# Mutating an antibody Fv against a Chloroflexota PqqD family protein

The target was a PqqD family protein from Chloroflexota, possibly a single domain of it, and the binder was an antibody Fv.

Target sequence: MLKLRESIIVKSVGDEGIIVDMEKGQYISLNQTALEMIEAMRKSVDRKEVVLRLLDLMDVGRDTLEHDLNALCGRLIELDLVVEE

Starting Fv: VH: EVQLQESGPSLVKPSQTLSLTCSVTGDSITSNGWSWIRKFPGNKLEYMGYIGPYGRTSYHPSLKSRISITRDTSKNQYYLQLNSVTTEDTATYYCARRGPGYWGQGTSVTVSS VL: DIVLTQSPATLSVTPGDSVSLSCRASQSISNVLHWYQQKSHESPRLLIKYATTLMSGIPSRFSGSGSGTDFTLSINSVETEDFGMYFCQQLQSSPKTFGGGTKLEIK

Co-folded model of the target and the binder:
């Protein structure tokens, strides 16, 4: 399962969120949906639990949720913000 | 322990706005998602919408044009506004936490002249 | 919208009986179904999440089973405190929907 690197700080301000990579000095903006997904990833032991937690939290269908989660994970991998565990 | 308490008017006239408050104790409204659910005469339950831990809202499609869910994190409260009510909006209104499913006691609202 | 059909509408039993309540979905909802109990003049209480996971503080005489479209809430040896309404809710698809309920009443 993908986990955020320990050097990553996630903050929310109003409707927006920011990822701060303390090692690389990067700042990446997030919307509220991405913040909710990242929090679920932090609290879960595997992807199945992430999906179930998000279905319970968010008012979206499973197909839309899984599509959006895949897109977020792809961006996090591309930006080198996650590791496989 | 988490507790939710609904408050607001028990009688609203047709065409007016129904405004309800949910007061939350024992949990921060920024740590979970929170919903409004109503129970019509005859025991039919309807999920109305929710507000997420970061303020994102989502509404039942049939209500989207007249519903608003907002919050005040400093008061640990969230709110329902339902515009242009009719007698069909007569129901018991519940606030509820997503996840473990804590519900308030419910508040009865009658829409009548 | 996913329709949840609960049956029977009313179930009359004597304390000590074991019972099963049905919730059938109009399309697959995997295991994303919750069961609630609501007694007269009380708020609904979550009994079981994700079809089978018993919530903390709920007596072990309650259990849930099923996946896909057919779900069951079972109560082994009904107690007098168990009488009331039981609702299922699906969270697989938006809008989230509830079943019509089963009333469990004393015979």
């Amino acid at each position: 399962m993908l986990k955020l690197r320990e050097s990553i700080i996630v903050k929310s301000v109003g409707d927006e969120g920011i990822i701060v990579d303390m090692e690389k000095g990067q700042y990446i903006s997030l919307n509220q949906t991405a913040l909710e997904m990242i929090e679920a990833m932090r609290k879960s032991v595997d992807r199945k639990e992430v999906v179930l937690r998000l279905l319970d939290l968010m008012d979206v269908g499973r197909d839309t949720l899984e599509h959006d989660l895949n897109a977020l994970c792809g961006r996090l991998i591309e930006l080198d913000l996650v590791v496989e565990e | 322990e988490v507790q939710l308490q609904e408050s607001g008017p028990s009688l609203v006239k047709p065409s007016q706005t129904l405004s309800l408050t949910c007061s939350v104790t024992g949990d921060s409204i920024t740590s979970n998602g929170w919903s409004w659910i109503r129970k019509f005469p005859g025991n039919k339950l309807e999920y109305m919408g929710y507000i997420g831990p970061y303020g994102r809202t989502s509404y039942h499609p049939s209500l989207k044009s007249r519903i608003s869910i907002t919050r005040d994190t400093s008061k640990n409260q969230y709110y329902l506004q339902l515009n242009s009510v009719t007698t069909e909006d007569t129901a018991t209104y519940y606030c509820a936490r997503r996840g473990p499913g804590y519900w308030g006691q419910g508040t009865s609202v009658t829409v009548s002249s | 919208d996913i329709v949840l059909t609960q049956s029977p509408a009313t179930l009359s039993v004597t304390p000590g009986d074991s019972v099963s309540l049905s919730c059938r979905a109009s399309q697959s909802i995997s295991n994303v179904l919750h069961w609630y109990q609501q007694k007269s003049h009380e708020s609904p209480r979550l009994l079981i999440k994700y079809a089978t996971t018993l919530m903390s503080g709920i007596p072990s005489r309650f259990s849930g089973s099923g996946s896909g479209t057919d779900f069951t809430l079972s109560i082994n040896s009904v107690e007098t405190e168990d009488f009331g309404m039981y609702f299922c809710q699906q969270l697989q698809s938006s809008p989230k929907t509830f079943g019509g309920g089963t009333k469990l009443e004393i015979k």

The site included a helical patch around Gln32 and Glu36, and a second stretch running from helical Leu52, Leu55, Asp56 and Leu57 through the Met58–Gly61 loop to Arg62. Binder residues are marked VH or VL and numbered sequentially along each chain, while unmarked residues belong to the target.

All structures and outcomes here are model predictions, plausible but untested by experiment. Each mutant was compared with the baseline, the best design up to that point.

## VH Gly52Tyr

VH Gly52, in CDR-H2, only grazed Glu36. Tyrosine was predicted to be strongly deleterious. No reliable binding pose emerged, perhaps because there was no room for a ring.

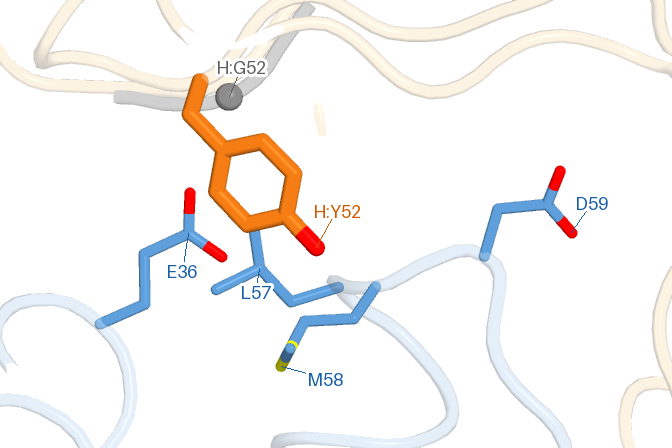
VH Gly52Tyr laid onto the baseline pose near Glu36, Met58 and Asp59, with the old side chain gray, the new one orange and target residues blue. Here and below, any dashes link polar atoms that lie close in one sampled model; the description keeps to bonds found in a majority of the models.

## VH Tyr54Asp

VH Tyr54 lay against Ser12, Gln32, Leu35 and Glu36, and made a backbone hydrogen bond to Gln32. The mutant scored far below the baseline and could not be placed with confidence. Aspartate probably sacrificed the ring's packing while bringing negative charge toward Glu36.

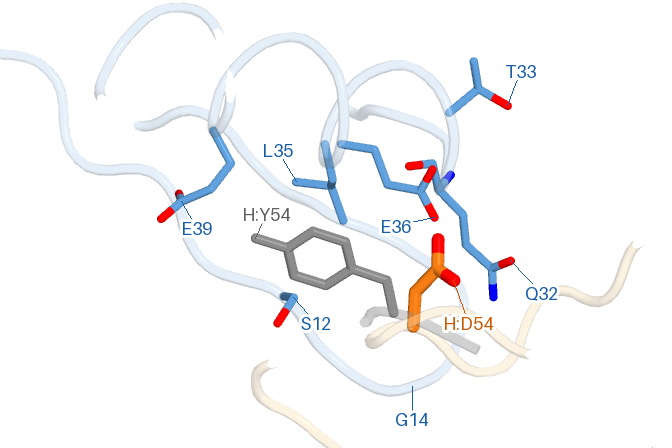
VH Tyr54Asp on the baseline pose, with Ser12, Gln32, Leu35 and Glu36.

## VH Arg56Trp

VH Arg56 formed a salt bridge with Glu36, rested on Gln32 and Met58, and made a backbone hydrogen bond to Gln32. Tryptophan was expected to reduce affinity. The pose became uncertain, possibly through the lost charge or the added bulk.

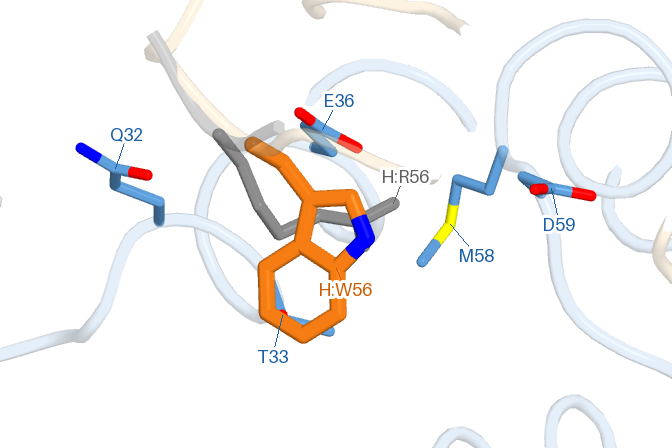
VH Arg56Trp on the baseline pose, with Gln32, Glu36 and Met58.

## VH Tyr54Arg + VH Ser58Ala

VH Tyr54 covered the patch around Leu35, while VH Ser58 hydrogen-bonded to Asp59. Replacing both was predicted to be very harmful. No dependable pose remained, and the loss of the ring could not be separated from that of the hydroxyl.

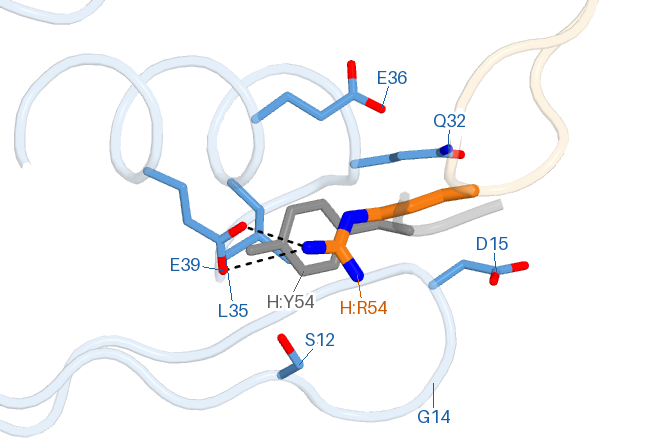
VH Tyr54Arg beside Gln32, Leu35, Glu36 and Glu39.

## VH Gly55Tyr

VH Gly55 made only glancing contact with Gln32. This mutant scored far below the baseline, with no convincing pose. The CDR-H2 turn may need a backbone shape that glycine adopts most easily.

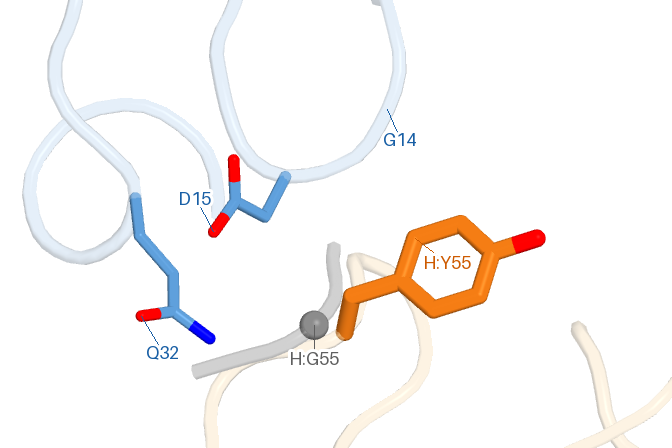
VH Gly55Tyr near Gly14, Asp15 and Gln32.

## VL Tyr50Phe

VL Tyr50, in CDR-L2, leaned on Leu52 and hydrogen-bonded to its backbone. Phenylalanine was predicted to be beneficial and entered the baseline. The ring stayed on Leu52 without the hydrogen bond, suggesting that nonpolar packing was what mattered here. Elsewhere, VH Gly99 lost a backbone hydrogen bond to Asp56, so the contacts did not fully explain the gain.

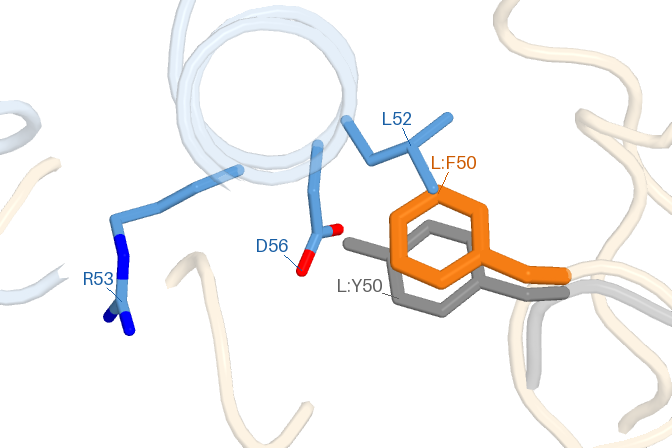
VL Tyr50Phe with Leu52, Arg53 and Asp56.

## VL Ile29Val

VL Ile29, in CDR-L1, had no lasting contact with the target. Shortening it was predicted to be neutral, and the baseline was unchanged. Valine also stayed clear of the target, and a hydrogen bond from VH Tyr54 to Glu39 disappeared without evident cost.

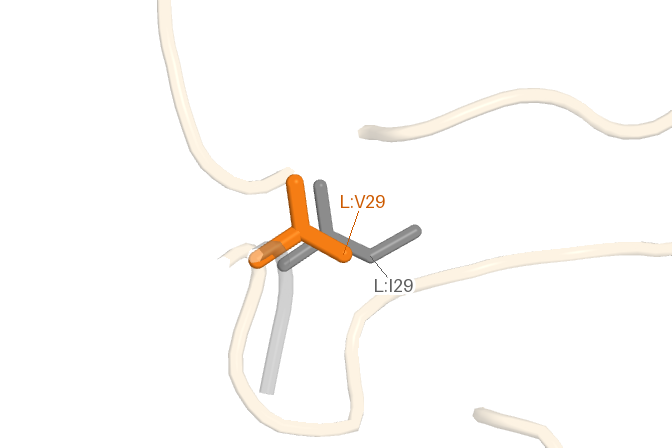
VL Ile29Val, with no target residue close enough to draw.

## VL Leu91Tyr

VL Leu91, in CDR-L3, sat against Asp56. Tyrosine was expected to reduce affinity sharply. The model found no trustworthy pose, perhaps because the larger side chain crowded the target helix.

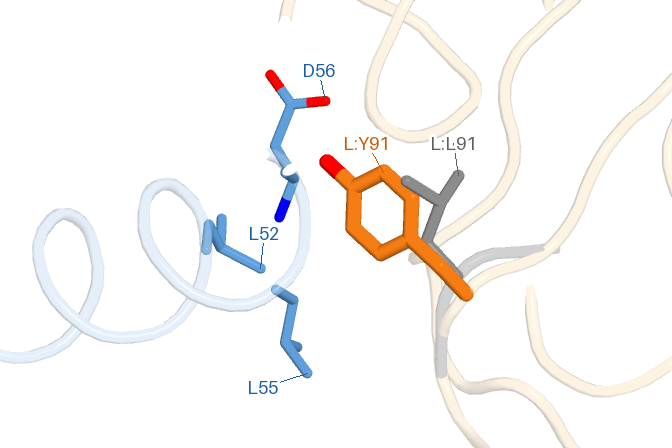
VL Leu91Tyr on the baseline pose, with Leu52, Leu55 and Asp56.

## VH Pro53Arg + VL Ser94Val

VH Pro53 touched Glu36, and VL Ser94 hydrogen-bonded to Asp59. The double mutant scored above the baseline and replaced it. VH Arg53 formed a salt bridge with Glu36, although it also approached the like-charged Lys43, and VL Val94 nestled against Asp59 and Val60. Meanwhile, VH Tyr50 lost its hydrogen bond to Glu36, and VH Arg56 its salt bridge. The new charge pairing or the nonpolar packing may have helped, but neither mutation was tried alone.

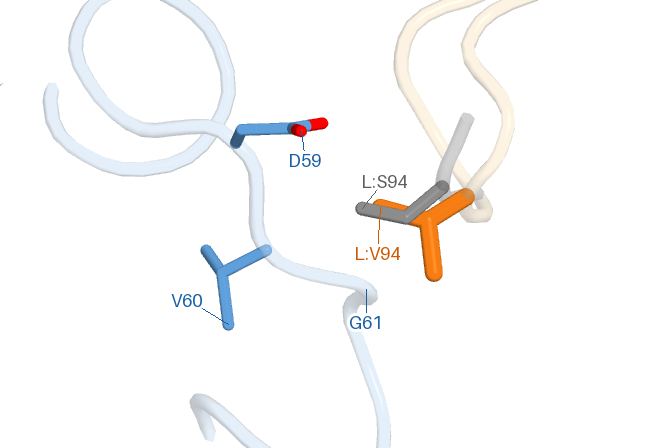
VL Ser94Val against Asp59, Val60 and Gly61.

## VL Gln92His

VL Gln92 lay along Arg62, joined to it by backbone and side-chain hydrogen bonds. Histidine was predicted to be harmful. It kept the backbone pairing and the packing but lost the side-chain bond, which the more flexible glutamine probably reached better.

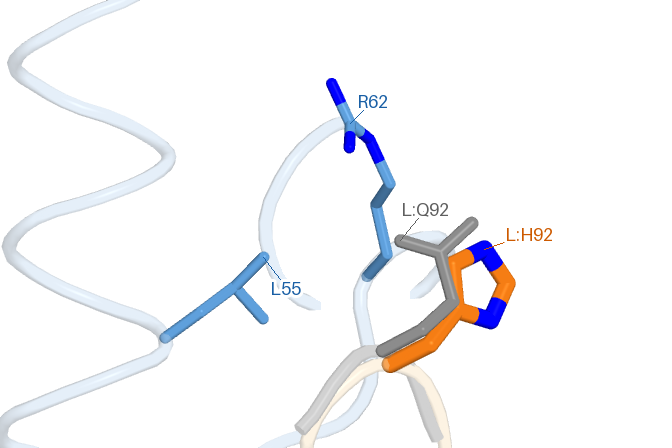
VL Gln92His with Leu55 and Arg62.

## VH Tyr54Ser + VH Arg98Tyr

VH Tyr54 contacted Gln32, Leu35 and Glu36, and VH Arg98, in CDR-H3, rested on Leu57. Together the mutations were predicted to be strongly deleterious. VH Ser54 hydrogen-bonded to Gln32 but gave up the ring's packing. VH Tyr98 spread across Leu57, Met58 and Asp59, bonding to the backbone of the latter two. These contacts apparently did not make up for the lost ring, the lost charge, or both.

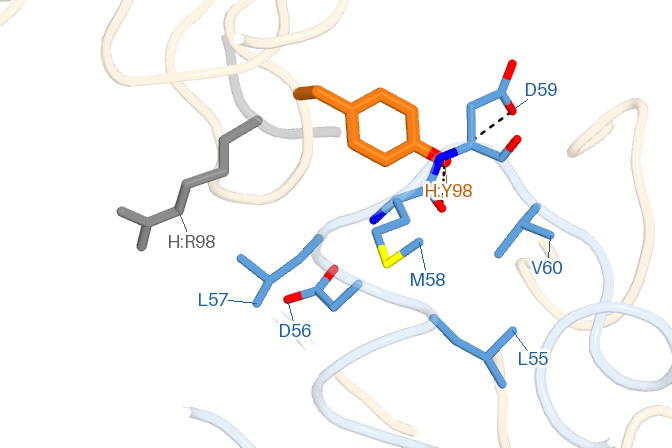
VH Arg98Tyr near Leu57, Met58 and Asp59, with the old binder laid onto the new pose.

## VH Arg98Phe

VH Arg98, the neighbor of Leu57, was next mutated alone. The mutant scored far below the baseline. Phenylalanine packed from Asp56 through Asp59, while VL Gln92 lost its side-chain bond to Arg62 and VL Lys96 its bond to the Leu55 backbone, though other contacts formed. Broader packing was therefore no guarantee of improvement, and this acidic stretch may prefer a flexible, positive partner.

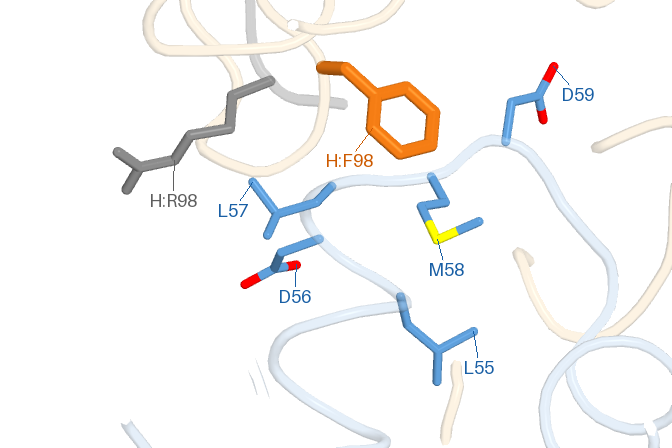
VH Arg98Phe along Asp56 to Asp59, with the old binder laid onto the new pose.

## VL Phe50Lys

VL Phe50 rested on Leu52 and Asp56. A large drop in affinity was expected with lysine, and no reliable pose was found. A possible charge pair with Asp56 seemed a poor substitute for the ring.

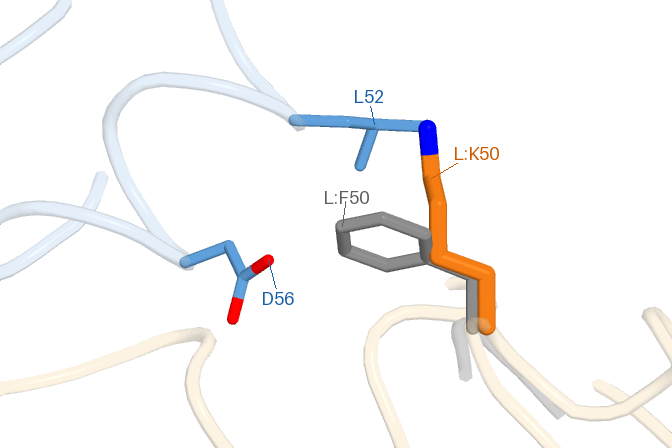
VL Phe50Lys on the baseline pose, with Leu52 and Asp56.

## VL Phe50Ser

The same VL Phe50 ring, on Leu52 and Asp56, was exchanged for serine. This was predicted to be highly deleterious and left the pose unresolved. Both non-aromatic replacements thus pointed to a need for a broad nonpolar face on Leu52.

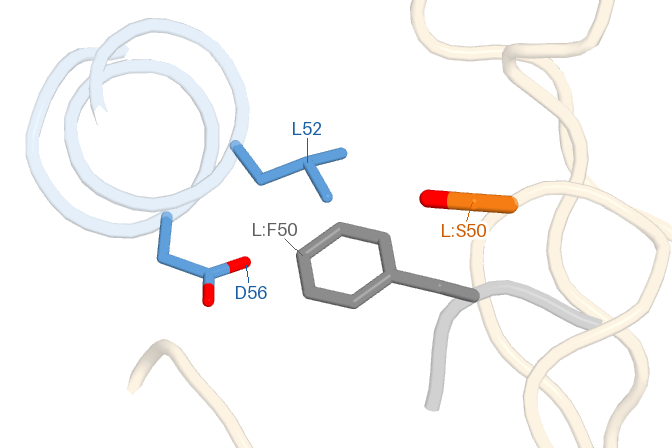
VL Phe50Ser with Leu52 and Asp56.

## VH Arg56Ser + VL Gln92His

By now VH Arg56 held Gln32 through a backbone hydrogen bond, while VL Gln92 still gripped Arg62. The pair scored below the baseline. VH Ser56 added a side-chain bond to Gln32, but VL His92 again lacked one to Arg62. The histidine had been unfavorable alone and could account for the decline, leaving the serine's effect unclear.

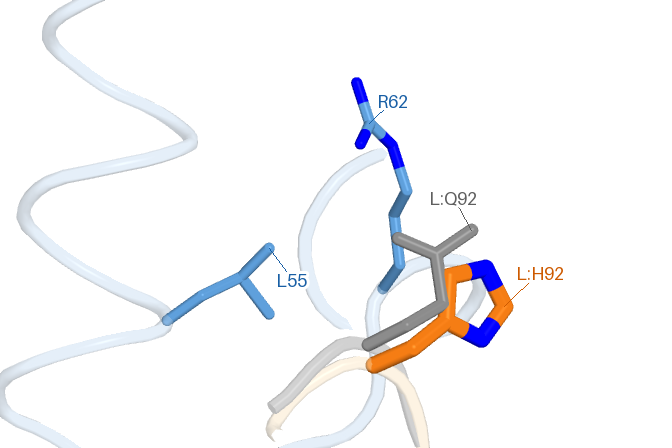
VL Gln92His in the double mutant, beside Leu55 and Arg62.

## VH Gly99Ser

VH Gly99, in CDR-H3, only brushed Asp56. Serine was expected to enhance affinity and was carried forward. It hydrogen-bonded to Asp56 and fitted against Asp56 and Leu57, probably filling a small gap with a suitable donor. VH Tyr47 gained a bond to Asp59 and VH Arg98 one to the Met58 backbone, while VL Lys49 lost a salt bridge with Asp56.

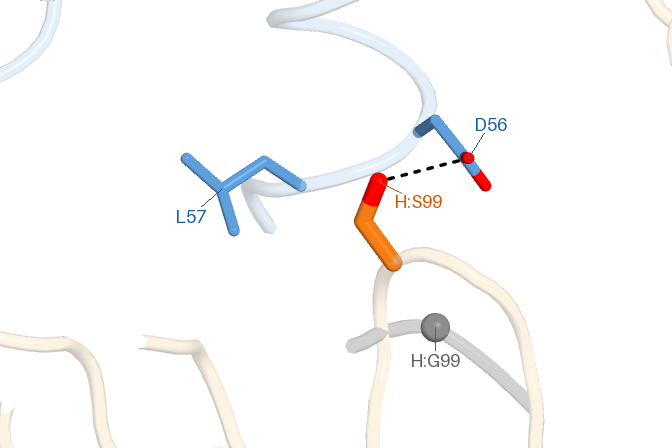
VH Gly99Ser near Asp56 and Leu57, with the old binder laid onto the new pose.

## VL Asn31Glu

VL Asn31, in CDR-L1, was in marginal contact with Leu52. Glutamate was predicted to be harmless but no improvement, and was not kept. It formed a salt bridge with Lys48, which may have been too exposed to water to add much.

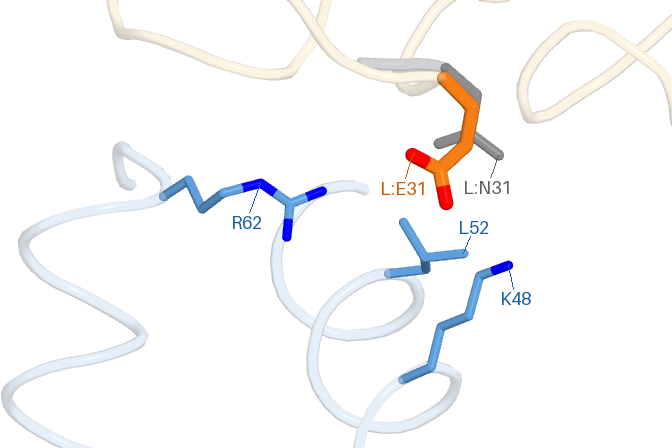
VL Asn31Glu with Lys48, Leu52 and Arg62.

## The final design

The best design carried VH Pro53Arg + VH Gly99Ser + VL Tyr50Phe + VL Ser94Val. It scored far above the starting Fv, with a confidently predicted interface.

Final Fv: VH: EVQLQESGPSLVKPSQTLSLTCSVTGDSITSNGWSWIRKFPGNKLEYMGYIGRYGRTSYHPSLKSRISITRDTSKNQYYLQLNSVTTEDTATYYCARRSPGYWGQGTSVTVSS VL: DIVLTQSPATLSVTPGDSVSLSCRASQSISNVLHWYQQKSHESPRLLIKFATTLMSGIPSRFSGSGSGTDFTLSINSVETEDFGMYFCQQLQSVPKTFGGGTKLEIK

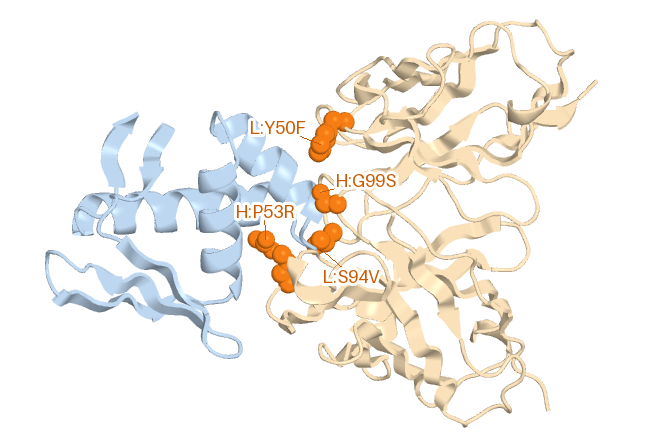
The final complex, with the target pale blue, the binder pale orange and the mutated side chains as orange spheres.

## What this target wants from a binder

The predictions favored aromatic rings at two places: VH Tyr54 across Gln32, Leu35 and Glu36, and VL Phe50 on Leu52. Between them, they favored hydrogen-bond donors and positive charge around the acidic stretch. VH Ser99 and VL His34 bonded to Asp56, VH Tyr47 and VH Ser58 bonded to Asp59, and VH Arg98 and VL Lys96 held the nearby backbone. Arg62 was better served by glutamine than histidine at VL 92. Arginine at VH 53, facing Glu36, and valine at VL 94, facing Val60, were supported only as a pair.

The predictions argued against putting large rings at VH 52, 55, 56 and 98 or VL 91, and against trading the rings at VH 54 and VL 50 for small or charged side chains. The peripheral mutations at VL 29 and VL 31 offered no predicted gain.